Biochemist: The target is a bacterial aldolase, or possibly one domain of it. Its sequence is MFAADGKCFDVAVDHGLFGEGSFLTGIEQMERAIATLVEAAPDAIQLSPGQARLLARIPGRKPALVLRTDVANVYGPARPRHLFSELVEDAVGQALRLDAACVVVNLLELPDEPELLRQCIGNVTRLRAACDPVGMPLMVEPLVFKPGEHGYGSDGDPAKILPLVRQAVELGADVIKADPTDDLADYPRVLEAAAPRPLLVRGGGRASEEEVLRRTADVMRLGASGIVYGRNVIQHPDPAGMTRRLMAIVHG

The starting minibinder is MTPEEKEALIDELLAILEELYEKHGTSLLRILANNREKLKEMTPEERDRFLDAIIERVERLKAIER

Where does it sit?

Structural biologist: Across three stretches of target helix and loop: A56 to K62, G93 to A101, and D132 to P137. All structures and binding outcomes here come from computation, not measurement.

Biochemist: What do the binder substitutions Y21->A and I64->W do?

Structural biologist: They are predicted to impair binding severely, with no reliable placement on the target. Y21, in helix 1, lay against target R61, and I64, in helix 3, against target R57 and P59. Lost packing or added bulk could be responsible.

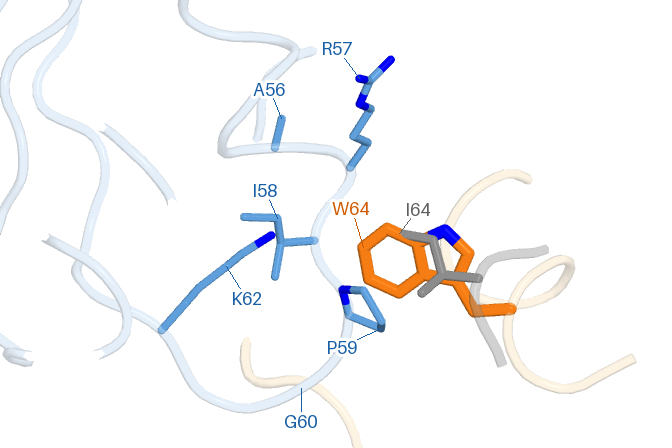
I64->W near target R57, I58 and P59, with the old side chain gray, the new one orange and target residues blue. In every panel, a dashed line is a polar contact in that particular model; the description keeps to bonds found in a majority of the models.

Biochemist: How about H24->D, N35->L and A53->E?

Structural biologist: That design is a much poorer predicted binder, its position uncertain. These residues touched target P59, V134 and L96, respectively, so two new carboxylates may face unsuitable nonpolar surfaces.

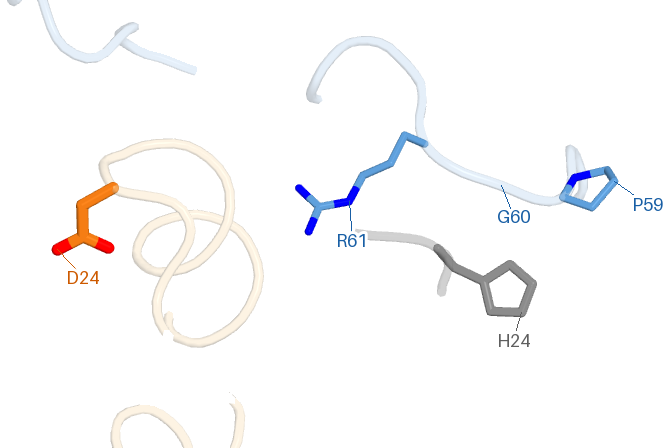
H24->D, overlaid on the parent's pose, near target P59, G60 and R61.

Biochemist: And Y21->N with I64->M?

Structural biologist: This pair is predicted to improve binding and becomes the parent. N21 loses the ring's packing but keeps the backbone hydrogen bond to target R61. M64 touches target I58 as well as R57 and P59, and binder H24 gains packing against target G60. Flexible methionine may fit better, though neither substitution is tested alone.

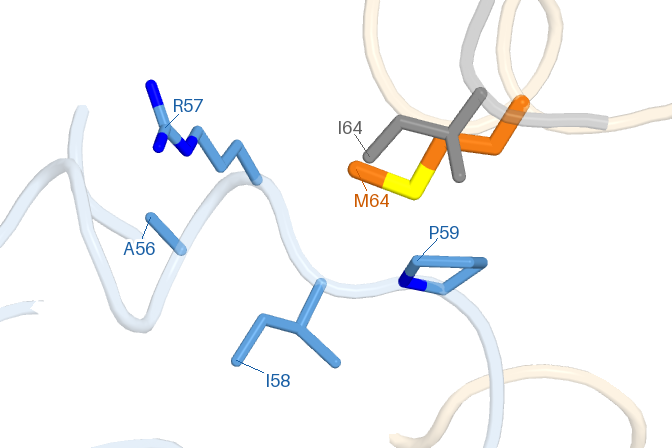
I64->M beside target A56, R57, I58 and P59.

Biochemist: What about S27->T, N35->H and K38->S, in helix 2?

Structural biologist: Together they make a better predicted binder, the new parent. T27 keeps serine's contacts, adding a hydrogen bond to target D99 and packing against A100. H35 trades a hydrogen bond to target V134's backbone for broader packing across P133, V134 and G135. S38 gives up a salt bridge to target D132 but touches P133 and hydrogen-bonds to its backbone.

Elsewhere, binder R30 gains a hydrogen bond to target G135's backbone, while H24 loses one to target K62 and M42 loses packing on target P133. Closer fit plausibly outweighs the losses, but the credit is shared.

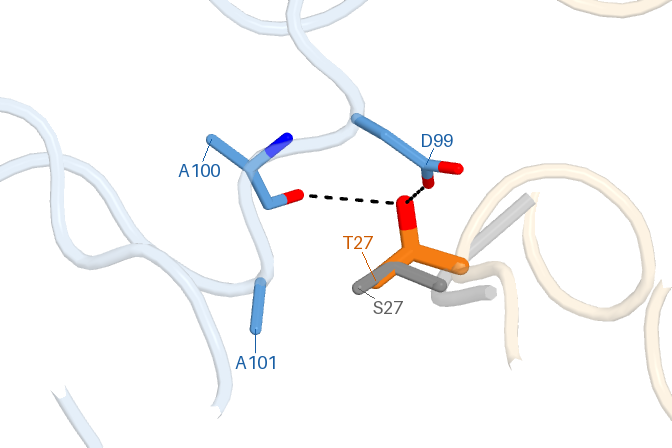
S27->T beside target D99, A100 and A101.

Biochemist: On that parent, what do N21->R, L28->V and E56->Q do?

Structural biologist: They are predicted to impair binding greatly, leaving no dependable pose. Arginine brings positive charge near target R61, valine shortens the side chain that met target L96, and glutamine removes negative charge beside target R97. Any could matter.

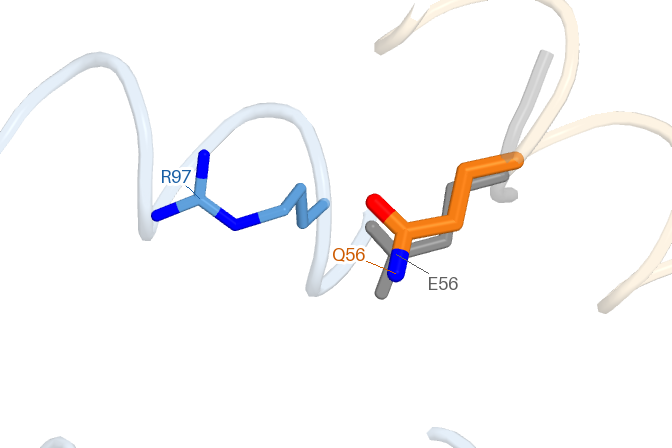
E56->Q, overlaid on the parent's pose, beside target R97.

Biochemist: And R30->V, R57->K and M64->W?

Structural biologist: The design is a far poorer predicted binder and cannot be placed reliably. Valine's side chain cannot replace R30's hydrogen bond. Binder R57 formed a salt bridge with target D99 and a hydrogen bond to A56's backbone, which lysine may not manage together. Tryptophan may crowd position 64.

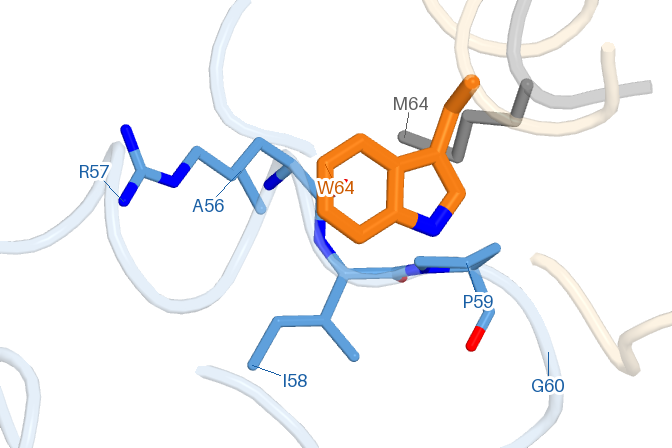
M64->W, overlaid on the parent's pose, near target A56 to G60.

Biochemist: What happens with E22->K and F50->L?

Structural biologist: They are predicted to impair binding sharply, with no trustworthy arrangement. E22 only grazed target R61, though lysine could repel it. F50 lay against target L96 and V134, and smaller leucine may underfill that hydrophobic space.

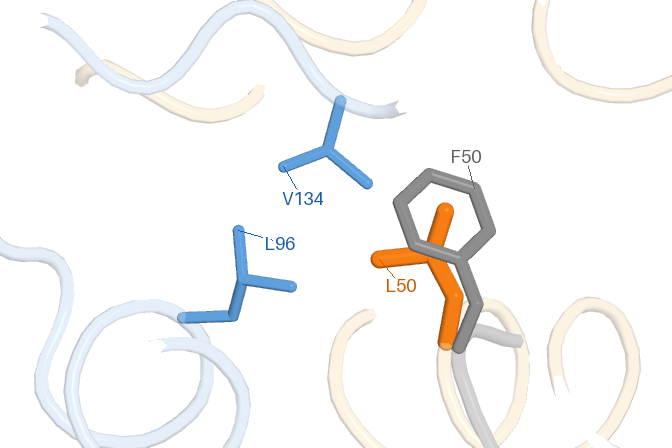
F50->L near target L96 and V134.

Biochemist: How do L28->M, R30->F and L61->F fare?

Structural biologist: They give a much poorer predicted binder, so the parent stays. M28 still meets target L96, and position 61 still just brushes target D99. F30 loses the hydrogen bond to target G135 and finds no steady contact. Binder I31 loses packing on target L96, and H35 and S38 on P133, although A53 and M42 pick up those respective partners. Helix 2 may sit less snugly.

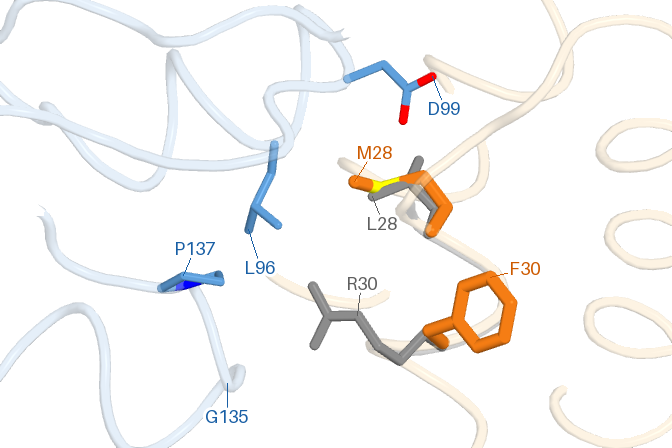
L28->M and R30->F near target L96, D99, G135 and P137.

Biochemist: What about L28->E, H35->F and M42->Q?

Structural biologist: This set is predicted to impair binding heavily, and the pose is unresolved. Glutamate puts charge where leucine met target L96, a plausible cost. Phenylalanine lacks histidine's polar nitrogens, while M42, in a loop, had little contact to lose.

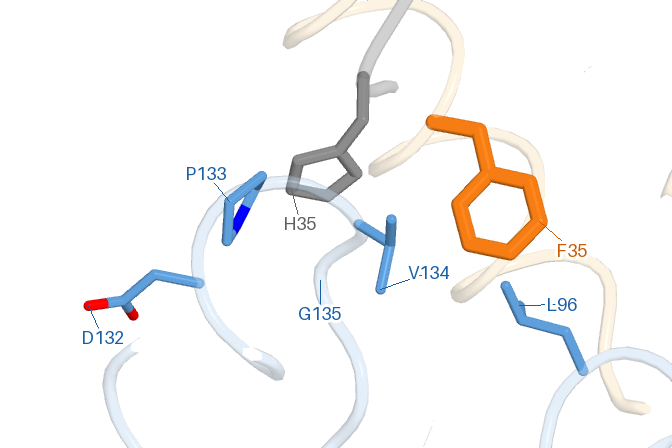
H35->F, overlaid on the parent's pose, near target L96 and D132 to G135.

Biochemist: And H24->F, H35->V and E56->R?

Structural biologist: The result is a far poorer predicted binder, lacking a credible placement. Phenylalanine cannot make H24's hydrogen bond to target G60's backbone. Valine may not span target P133 to G135, and arginine could repel target R97.

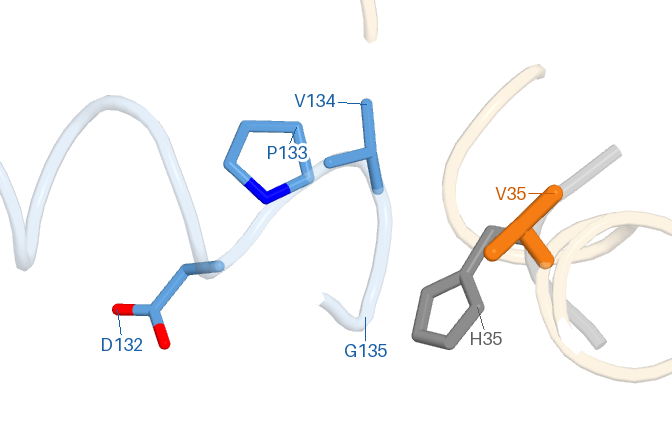
H35->V near target D132 to G135.

Biochemist: What follows from N21->S and R30->L?

Structural biologist: They are predicted to impair binding markedly, with no settled pose. N21 bonded to target R61 through its own backbone, which serine could also do. Losing R30's bond to target G135 is a possible cause, although the starting design was placed without it.

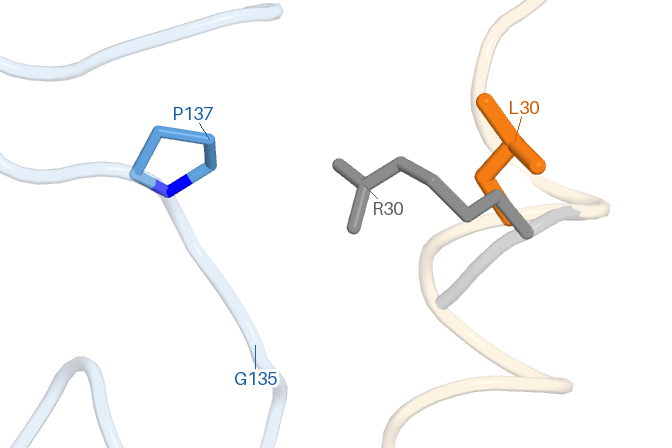
R30->L, overlaid on the parent's pose, near target G135 and P137.

Biochemist: How about I31->T and M64->R?

Structural biologist: That design is a much poorer predicted binder, with its placement in doubt. I31 covered target L96 and V134, and threonine is smaller and more polar. Arginine at 64 brings like charge toward target R57.

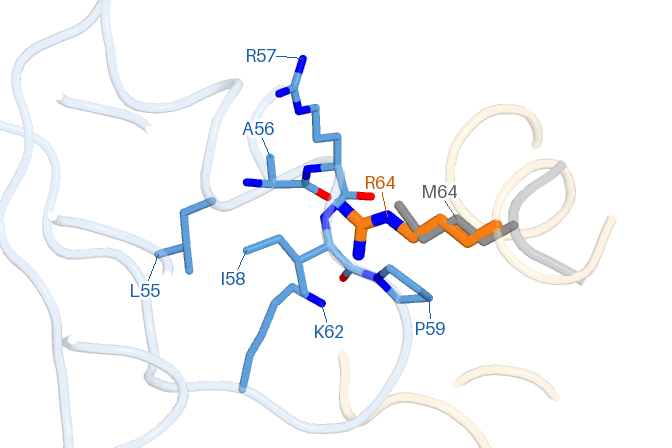
M64->R, overlaid on the parent's pose, near target R57, I58, P59 and K62.

Biochemist: And K23->H, R57->Y and L61->V?

Structural biologist: These are predicted to impair binding severely, and no convincing pose emerges. K23 and L61 scarcely reached the target, so suspicion falls on tyrosine, which cannot form the salt bridge to target D99.

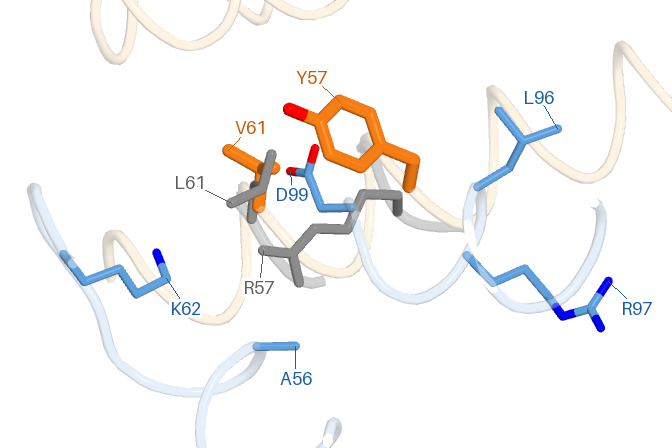
R57->Y and L61->V, overlaid on the parent's pose, near target A56, K62 and D99.

Biochemist: What do T27->G and R57->I do?

Structural biologist: They yield a far poorer predicted binder with no firm placement. Both remove side chains that bonded to target D99, possibly stranding its charge. Glycine also gives up packing on target A100 and A101 and may loosen helix 2.

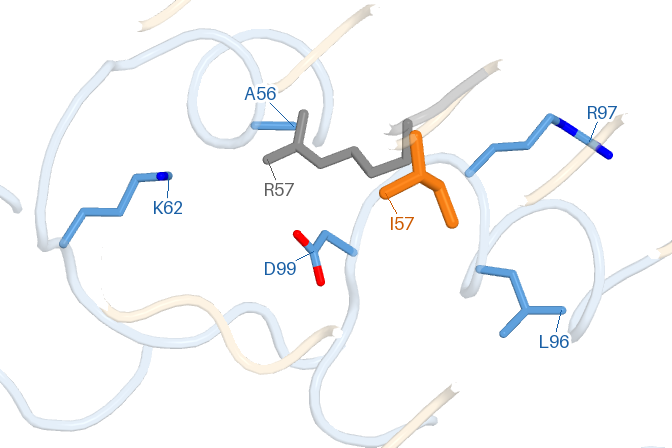
R57->I, overlaid on the parent's pose, near target A56, K62 and D99.

Biochemist: What about M42->F, F50->W and M64->K?

Structural biologist: The trio is predicted to impair binding greatly, leaving the pose uncertain. M42's faint contacts explain little. Tryptophan may overfill the space by target L96 and V134, and lysine adds positive charge near target R57.

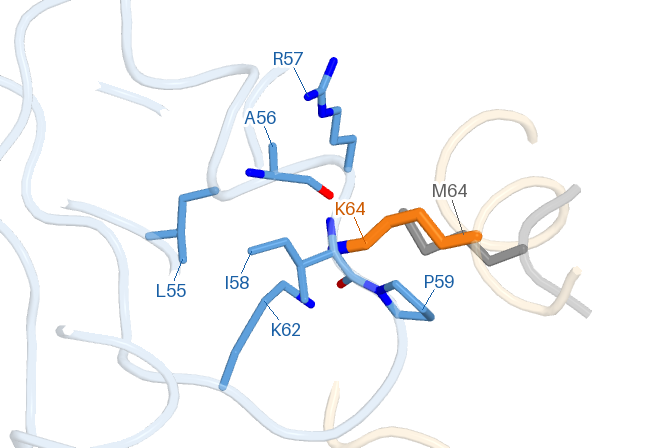
M64->K, overlaid on the parent's pose, near target R57, I58, P59 and K62.

Biochemist: And H35->L with A53->R?

Structural biologist: It is a much poorer predicted binder, without a reliable pose. Leucine replaces the polar ring that lay across target P133 to G135. A53 sat against target R97, where arginine could both crowd and repel.

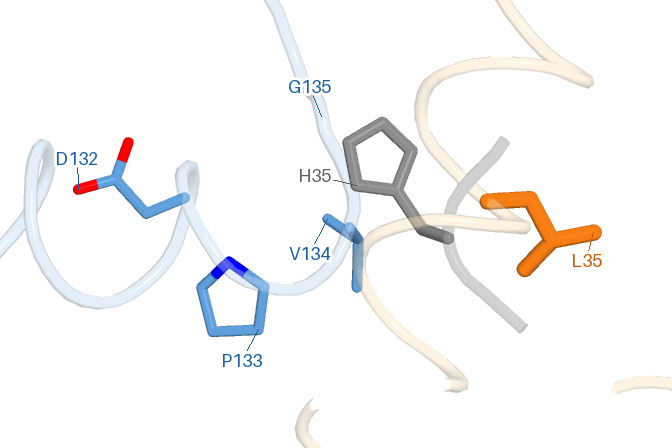
H35->L, overlaid on the parent's pose, near target D132 to G135.

Biochemist: How do R57->E and M64->Y fare?

Structural biologist: They are predicted to impair binding sharply, with no dependable placement. Glutamate removes the like-charge pairing with nearby target K62, but turns attraction to D99 into repulsion. Tyrosine may be too bulky against target R57, I58 and P59.

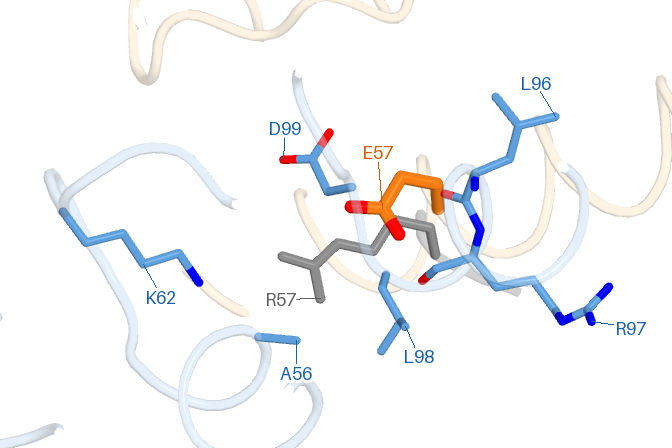
R57->E near target A56, K62, R97 and D99.

Biochemist: Which design is best overall?

Structural biologist: The one carrying Y21->N, S27->T, N35->H, K38->S and I64->M. It is a far better predicted binder than the start, with a confidently modelled interface. Its sequence is MTPEEKEALIDELLAILEELNEKHGTTLLRILANHRESLKEMTPEERDRFLDAIIERVERLKAMER

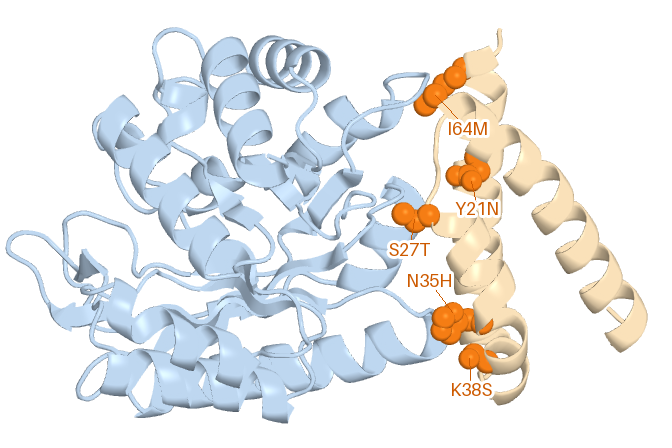
The final complex, with the target pale blue, the binder pale orange and side chains that differ from the start as orange spheres.

Biochemist: So what does this target want?

Structural biologist: The predictions favor hydrophobic binder residues L28, I31 and F50 around target L96 and V134, and hydrogen-bond donors T26, T27 and R57 around target D99, with the arginine also supplying opposite charge. Small A53 and acidic E56 face target R97.

At one edge, they favor polar R30, H35 and S38 along target P133 to G135. At the other, they favor H24 and flexible, nonpolar M64 by target P59, with position 21's backbone bonded to target R61.

They argue against charge beside target L96, extra positive charge near the target's arginines, aromatic bulk at binder position 64, and replacing binder R30 or R57. Since substitutions always come in groups, each single-position preference remains an inference.